Interviewer: The target is ubiquitin-conjugating enzyme E2 C: MASQNRDPAAASVAASRKGAEPSGGAARGPVGKRLQQELMTLMMSGDKGISAFPESDNLFKWIGTIHGAAGTVYEDLRYKLSLEFPSGYPYNAPTVKFLTPCYHPNVDTQGNICLDILKDKWSALYDVRTILLSIQSLLGEPNIDSPLNTHAAELWKNPTDTEAGAAPPWW

The starting binder is: DREETIEELEEELADAERKLPILEQLFRKYRREHGDEDSDRFARILRRLFERQIRYLRRELRRRRRQ

Predicted structure:
């Protein structure tokens, strides 16, 4: 047996390289497999005005895109978002932020989003598609009772201020 | 944790081999609708992820079947 002449260091080096070689080890784990399925679901659903893709060969960081719904002040606007998935996904919510500046009652200047399903109402049954659709819905149906942006909340209450033809702050 | 069986590795390989062409077809449809540089980059990222996984699984199965 030629291998019995090898010390444990040779086996350790082989194990070390094997561990490093499958750089997609997280992609093979249950979280990675779940995210692969969520990508397929999102692309197969064909929902208009939402999309998301991994930013790089890191499956745990995605860039999402949301188009504003017709009939809202956000119509024809396009917003990019970051989605970062924690190691405890799907039992822990992902971190989702606007990358494109968004003027909205429930969005702050840092792109943070006040939405209950991203916090205390998160469910492991939700997925990226649900998140993107919920944020798209939030754009047209803000929660004005506890705004992160009080000026935007006041403008929602007084929509005639947006009819002046001045560049509205919504983008 | 416990080591995967040959059957579990075979199932994982079949799953990855099935998903890759489906995702590539979906990316071709997306590219037609958007036609931008980002969709080409996303397709390359996806192919790289799956091909790396498939290569690893094929290599591991060859090794296990020789034992």
């Amino acid at each position: 047996m030629a291998s019995q002449n090898r010390d444990p260091a040779a086996a350790s080096v082989a194990a070390s390289r094997k561990g490093a070689e499958p750089s997609g080890g997280a992609a093979r784990g249950p979280v990675g497999k779940r995210l692969q399925q969520e990508l397929m679901t999102l692309m197969m659903s064909g929902d208009k005005g939402i999309s998301a893709f991994p930013e790089s060969d890191n499956l745990f960081k995605w860039i999402g895109t949301i188009h504003g719904a017709a009939g809202t002040v956000y119509e024809d606007l396009r917003y990019k978002l970051s989605l970062e998935f924690p190691s405890g996904y799907p039992y822990n919510a992902p971190t989702v932020k606007f990358l494109t500046p968004c003027y909205h009652p429930n969005v702050d200047t840092q792109g943070n989003i006040c939405l209950d399903i991203l916090k205390d109402k998160w469910s492991a049954l939700y997925d990226v598609r649900t998140i993107l659709l919920s944020i798209q819905s939030l754009l047209g149906e803000p929660n004005i009772d506890s705004p992160l942006n009080t000026h935007a909340a006041e403008l929602w209450k007084n929509p005639t201020d947006t009819e002046a033809g001045a560049a509205p702050p919504w983008w | 944790d416990r080591e995967e069986t040959i059957e579990e590795l075979e199932e994982e390989l079949a799953d990855a081999e099935r998903k890759l062409p489906i995702l590539e077809q979906l990316f071709r449809k997306y590219r037609r609708e958007h036609g931008d540089e980002d969709s080409d980059r996303f397709a390359r990222i996806l192919r790289r992820l799956f091909e790396r996984q498939i290569r690893y699984l094929r290599r591991e199965l060859r090794r296990r079947r020789r034992q």

Designer: All structures and binding effects here are computed predictions, not laboratory measurements.

Interviewer: Is predicted binding better after R52L/L57H?

Designer: No, far worse, with no reliable pose. In the binder's second helix, Arg52 forms a salt bridge with target Asp57, and Leu57 grazes target Arg28. Leucine cannot keep that charge pairing, a plausible cause, though histidine may contribute.

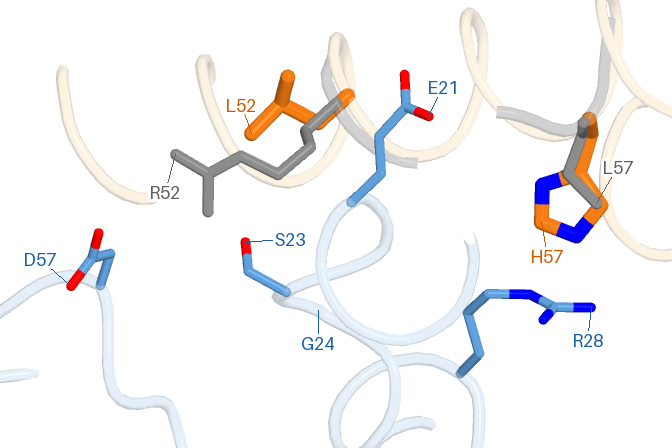
R52L/L57H laid onto the earlier pose near target Arg28 and Asp57, with old side chains gray, new ones orange and target residues blue. Here and below, any dashes link polar atoms that lie close in one sampled model; only those that persist from model to model count as bonds in the text.

Interviewer: Is K19F/L49Y/L57R deleterious to binding?

Designer: Yes, severely: no dependable pose is predicted. In the starting design, first-helix Lys19 rests on target Met40, and second-helix Leu49 on target Asp57. The rings may crowd those sites, and the binder's new Arg57 may repel target Arg28.

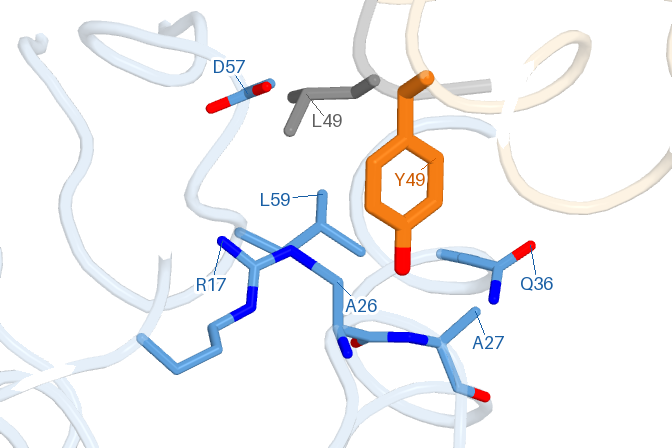
L49Y beside target Ala27, Asp57 and Leu59.

Interviewer: Which way does L26M/I45Y move binding?

Designer: Sharply downward, with no settled pose predicted. The binder's Leu26 lies against target Met43 and Met44, and its Ile45 against Ser56 in a target loop. Tyrosine may be too bulky there, but the mutations' effects cannot be separated.

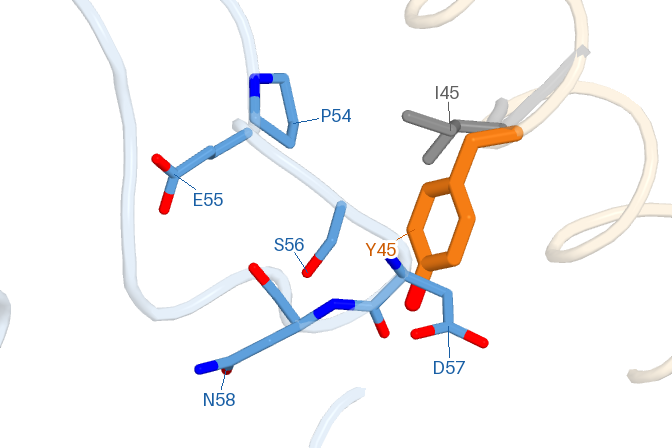
I45Y laid onto the earlier pose near target Glu55, Ser56 and Asp57.

Interviewer: Does F42R/Q53I improve binding?

Designer: Yes, it is predicted to, and this candidate becomes the incumbent. In the second helix, Arg42 leans on target Phe53 as phenylalanine did. Binder Ile53 keeps glutamine's contact with target Arg28 and adds Ala27, suggesting that a nonpolar branch suits the alanine and the arginine's hydrocarbon stem. Binder Tyr30 also trades target Phe53 for a hydrogen bond to Ser51.

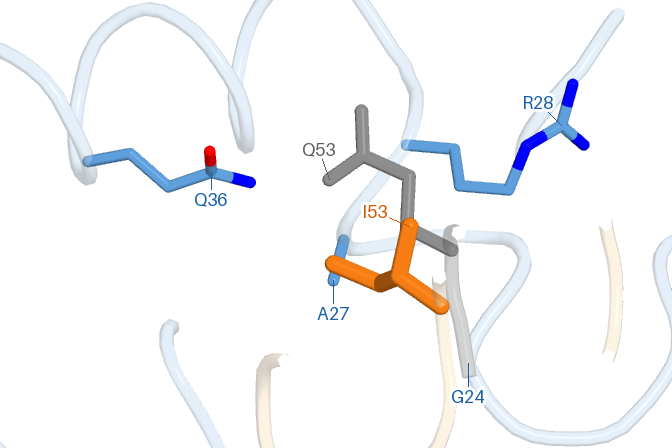
Q53I beside target Ala27 and Arg28.

Interviewer: Does E4D/I22K harm binding?

Designer: Yes, badly; the prediction finds no convincing pose. Glu4, in a binder loop, pairs with target Arg28, and first-helix Ile22 touches target Met40. Aspartate may fall short, while lysine brings charge to a greasy patch.

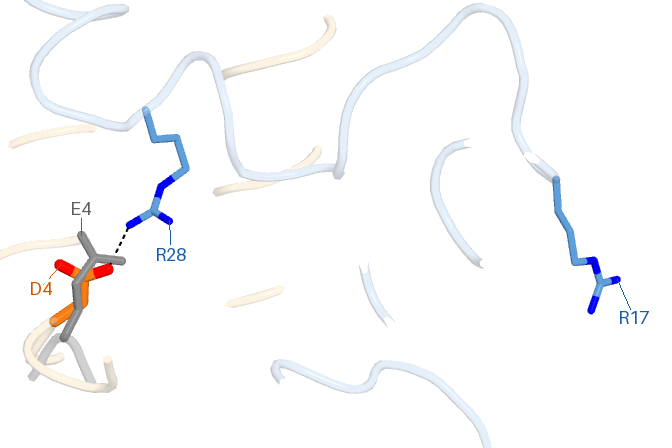
E4D near target Arg17 and Arg28.

Interviewer: In which direction does I22F/Y30W take binding?

Designer: Downward in the model, and the pose shifts. Binder Phe22 extends from target Met40 to Met44, but Trp30 holds no steady contact, losing tyrosine's packing and hydrogen bond with target Ser51. Larger rings may fit this face of the first helix poorly.

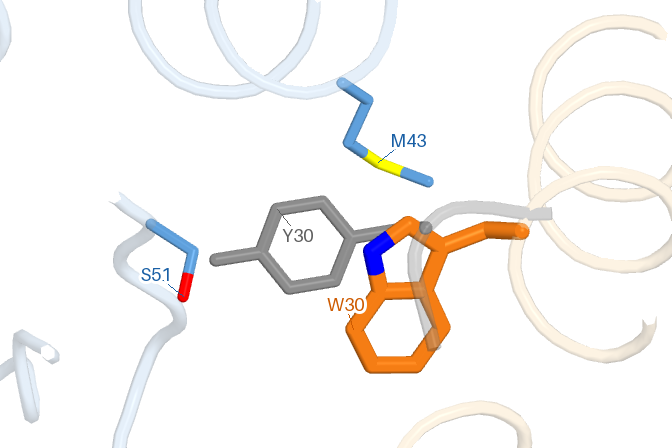
Y30W near target Met43 and Ser51.

Interviewer: Is binding better with F27V/E33R/Y56E?

Designer: Far better, as predicted, so this is the new incumbent. First-helix Val27 keeps target Phe53 but gives up Met43, which binder Leu23 now reaches. Loop residue Arg33 grazes target Lys48, where glutamate had no steady contact. Second-helix Glu56 only brushes target Gly24, Gly25 and Arg28, whereas tyrosine lay against Pro22 and Arg28. Shedding bulk may help the helices settle, but the contacts don't explain so large a gain.

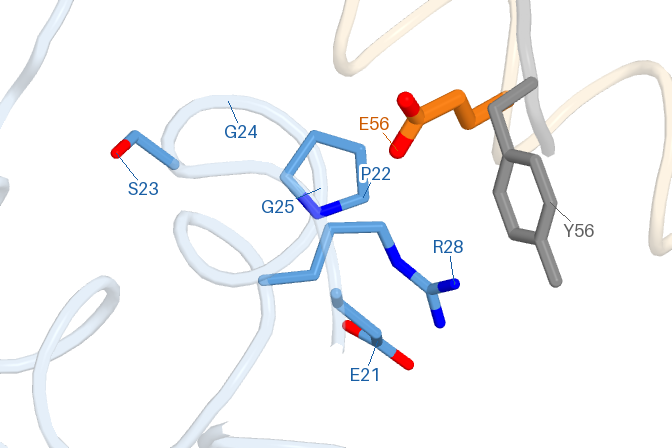
Y56E near target Pro22, Gly24, Gly25 and Arg28.

Interviewer: Is K19D/Y30H deleterious?

Designer: No, it is predicted to be neutral, and the incumbent stays. Binder Asp19 lacks lysine's hydrogen bond to target Gln36 but still touches Met40. His30 settles against target Met43, which tyrosine only skimmed. These small changes may offset each other.

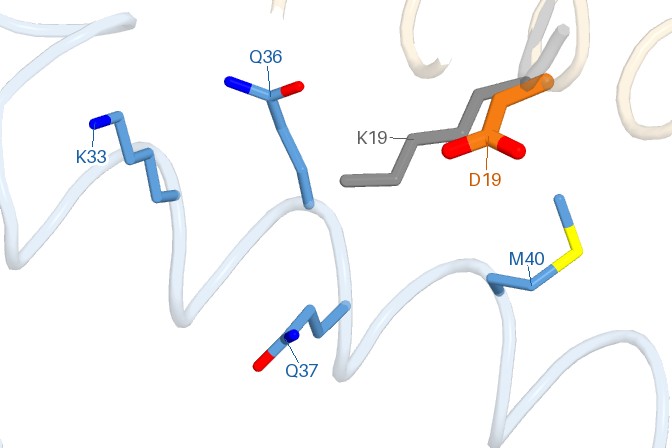
K19D beside target Gln36 and Met40.

Interviewer: Which way does binding go with F50Y/L57V?

Designer: Upward in the prediction, and both mutations carry forward. In the second helix, Tyr50 keeps phenylalanine's packing on target Gln36 and adds a hydrogen bond, while Val57 rests on target Arg28 as leucine did. A hydroxyl suits glutamine's amide, making it the likelier contributor, although it isn't isolated.

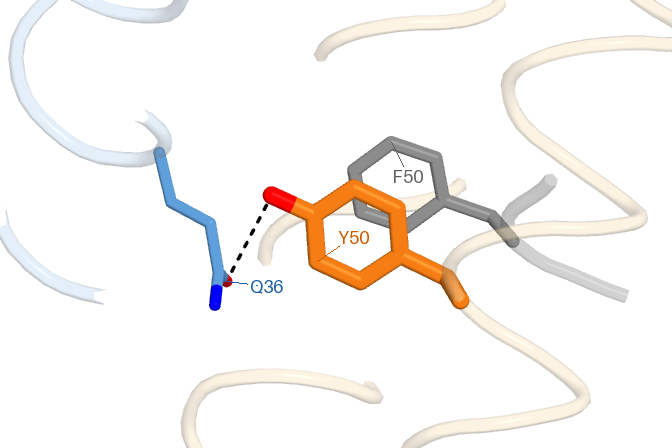
F50Y beside target Gln36.

Interviewer: Does L26A/Y30Q make binding better?

Designer: Not better; predicted binding is about unchanged, so neither is kept. Binder Ala26 retains target Met43 but loses Met44, which binder Ile22 picks up, perhaps compensating. Gln30 still lies on Met43, without the hydrogen bond Tyr30 makes to that residue's backbone in the incumbent.

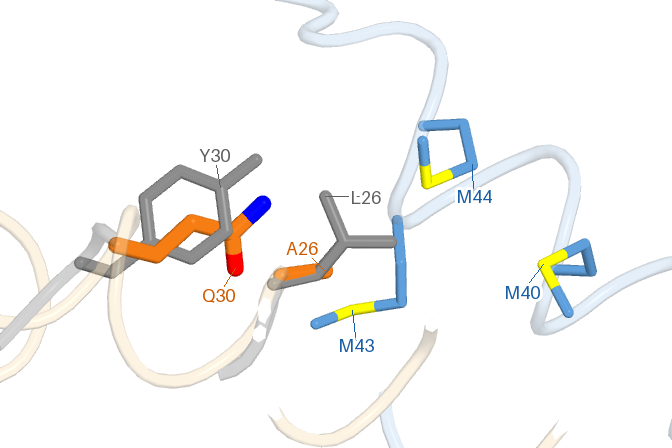
L26A/Y30Q near target Met40, Met43 and Met44.

Interviewer: Does L23I/I53T hurt binding?

Designer: Yes, greatly: no credible pose is predicted. The incumbent's Leu23 nestles among target Leu39, Met40 and Met43, and its Ile53 covers target Ala27 and Arg28. Isoleucine branches nearer the backbone than leucine, and threonine is smaller and more polar than isoleucine, so either could spoil a close fit.

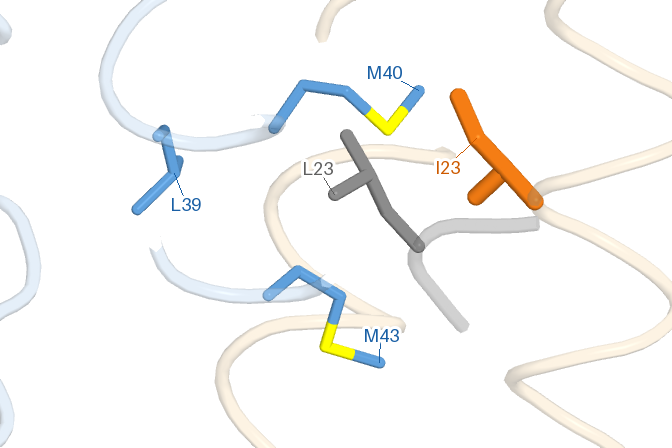
L23I beside target Leu39, Met40 and Met43.

Interviewer: What is the direction of change for K19D/L49I/E60D?

Designer: No real change is predicted, and the incumbent stands. Binder Asp19 keeps target Met40. Ile49 packs against target Pro54 and Asp57, where leucine made only glancing contacts, and Asp60 gains a salt bridge to target Arg28 that glutamate lacked. However, binder Tyr50 and Arg52 lose hydrogen bonds, possibly cancelling the gains.

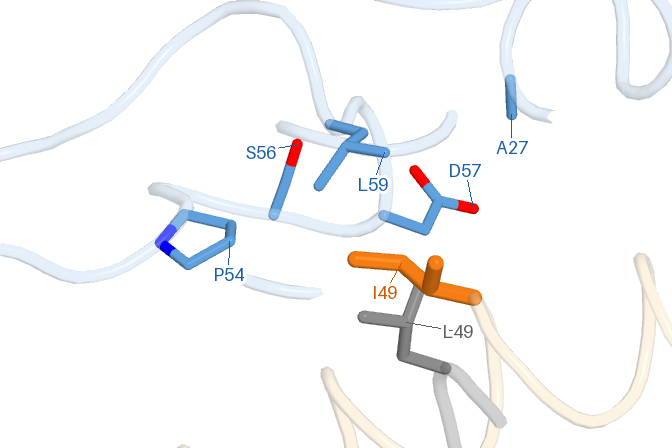
L49I near target Pro54 and Asp57.

Interviewer: Is binding better after H34F/R58Q?

Designer: No, about the same in the model, so neither carries forward. In the binder's loop, Phe34 just brushes target Met43 and Ser51, where histidine had no lasting contact. Second-helix position 58 stays unengaged with either residue. Both seem peripheral.

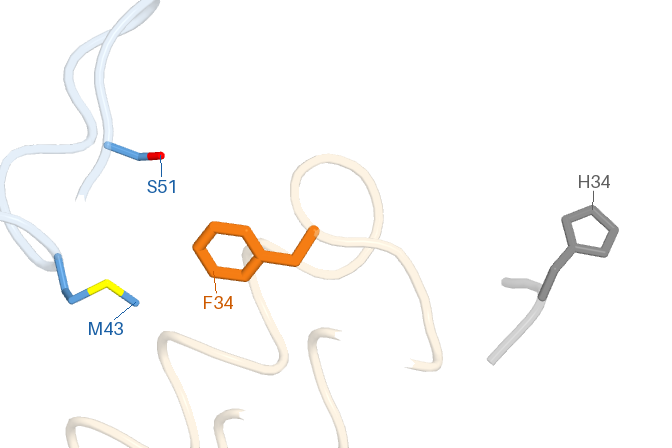
H34F near target Met43 and Ser51, with the old binder laid onto the new pose.

Interviewer: Is R42K/I53Q detrimental?

Designer: Yes, strongly so in the prediction, and the pose moves. Binder Lys42 still touches target Phe53. Binder Gln53 keeps target Arg28 and gains a hydrogen bond to Gln36, but abandons Ala27. The first helix also loses contacts with target Leu39 and Phe53. Isoleucine may help hold the binder in register, though lysine could share the blame.

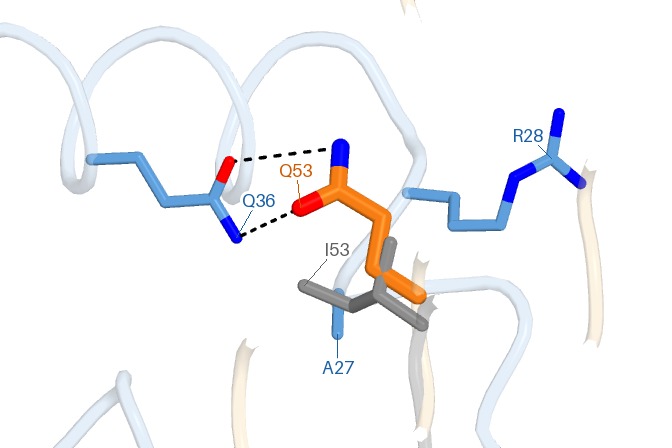
I53Q beside target Ala27, Arg28 and Gln36.

Interviewer: Where does I53S/R64Q send binding?

Designer: Steeply downward, by prediction. Binder Ser53 scarcely reaches target Ala27 and Arg28, and binder Arg52 loses its salt bridge and backbone hydrogen bond with target Asp57. Binder position 64 has no steady contact before or after, which points to the loss of isoleucine's nonpolar bulk.

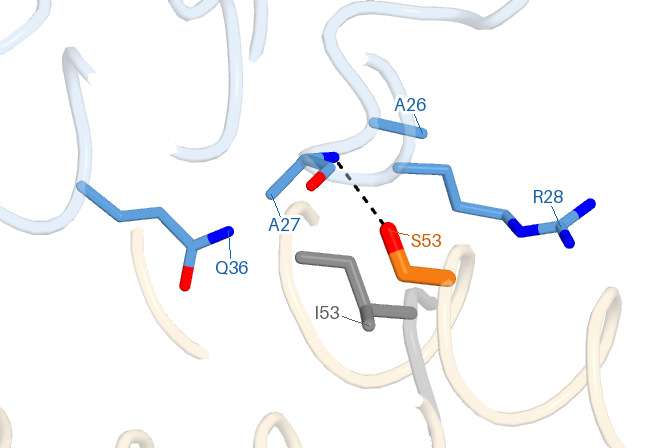
I53S near target Ala27 and Arg28.

Interviewer: Does E37A/L49I/R64K improve binding?

Designer: No, computed binding barely changes, and the incumbent remains. Second-helix positions 37 and 64 engage nothing steadily with either side chain. Ile49 again meets target Pro54 and Asp57, but binder Arg52 loses its hydrogen bond to Asp57's backbone, and binder Glu4 its salt bridge to target Lys33. It looks like an even trade.

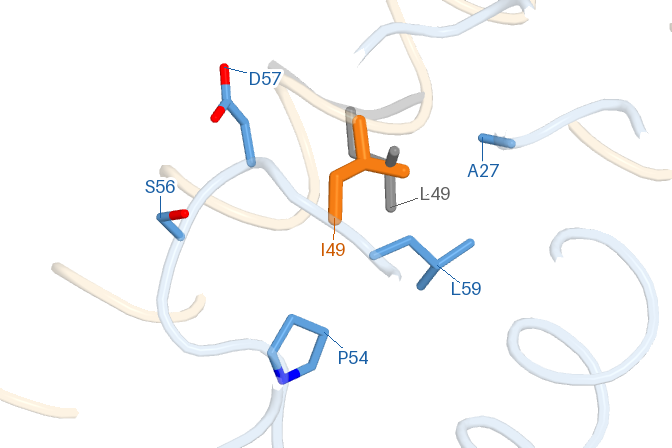
L49I beside target Pro54, Ser56 and Asp57.

Interviewer: Is Y50H/E56S deleterious?

Designer: Yes, predicted binding is far worse, in a shifted pose. Binder His50 hardly touches target Gln36, losing tyrosine's packing and hydrogen bond, perhaps because it is shorter. Ser56 gains a hydrogen bond to target Arg28, which glutamate only grazed, yet binder Lys19 and Ile22 slip off target Met40. Either mutation could drive the shift.

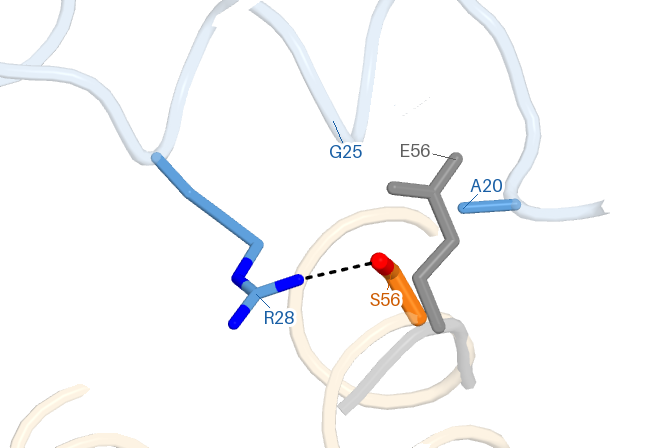
E56S near target Gly25 and Arg28, with the old binder laid onto the new pose.

Interviewer: Which design comes out best?

Designer: The one carrying F27V/E33R/F42R/F50Y/Q53I/Y56E/L57V, predicted to bind far better than the start, with a confidently modelled interface: DREETIEELEEELADAERKLPILEQLVRKYRRRHGDEDSDRRARILRRLYERIIREVRRELRRRRRQ

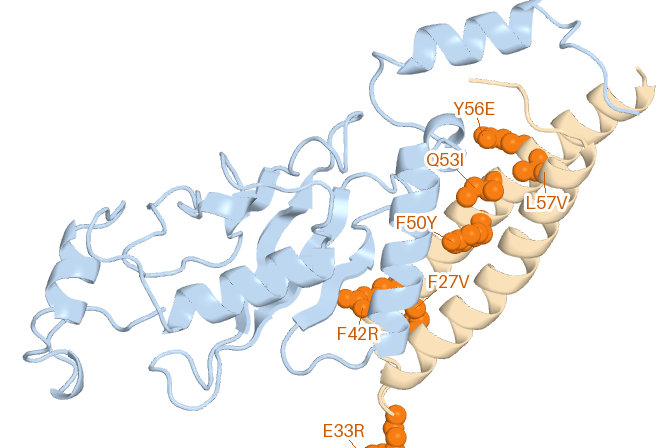
The final complex, with the target pale blue, the binder pale orange and side chains that differ from the start as orange spheres.

Interviewer: What does this target want from a binder?

Designer: The predictions favor moderately sized nonpolar residues against the target helix bearing Leu39, Met40, Met43 and Met44, notably binder Ile22 and Leu23. Binder Val27, Arg42, Ile45 and Leu46 gather around target Phe53.

They also favor isoleucine at binder position 53, against target Ala27 and Arg28; every candidate replacing it with a polar residue fares far worse. Around it, Tyr50 offers a ring and hydroxyl to target Gln36, Arg52 pairs with target Asp57, and acidic Glu4 and Glu12 meet the target's basic Arg28 and Lys33 patch.

Binder positions 19, 26, 30 and 49 tolerate some substitutions, but candidates putting larger rings at these or nearby positions do poorly. Because mutations come in groups, individual preferences remain inferences. Overall, the predictions argue against crowding the interface, adding charge at position 22, or giving up central packing for an extra hydrogen bond.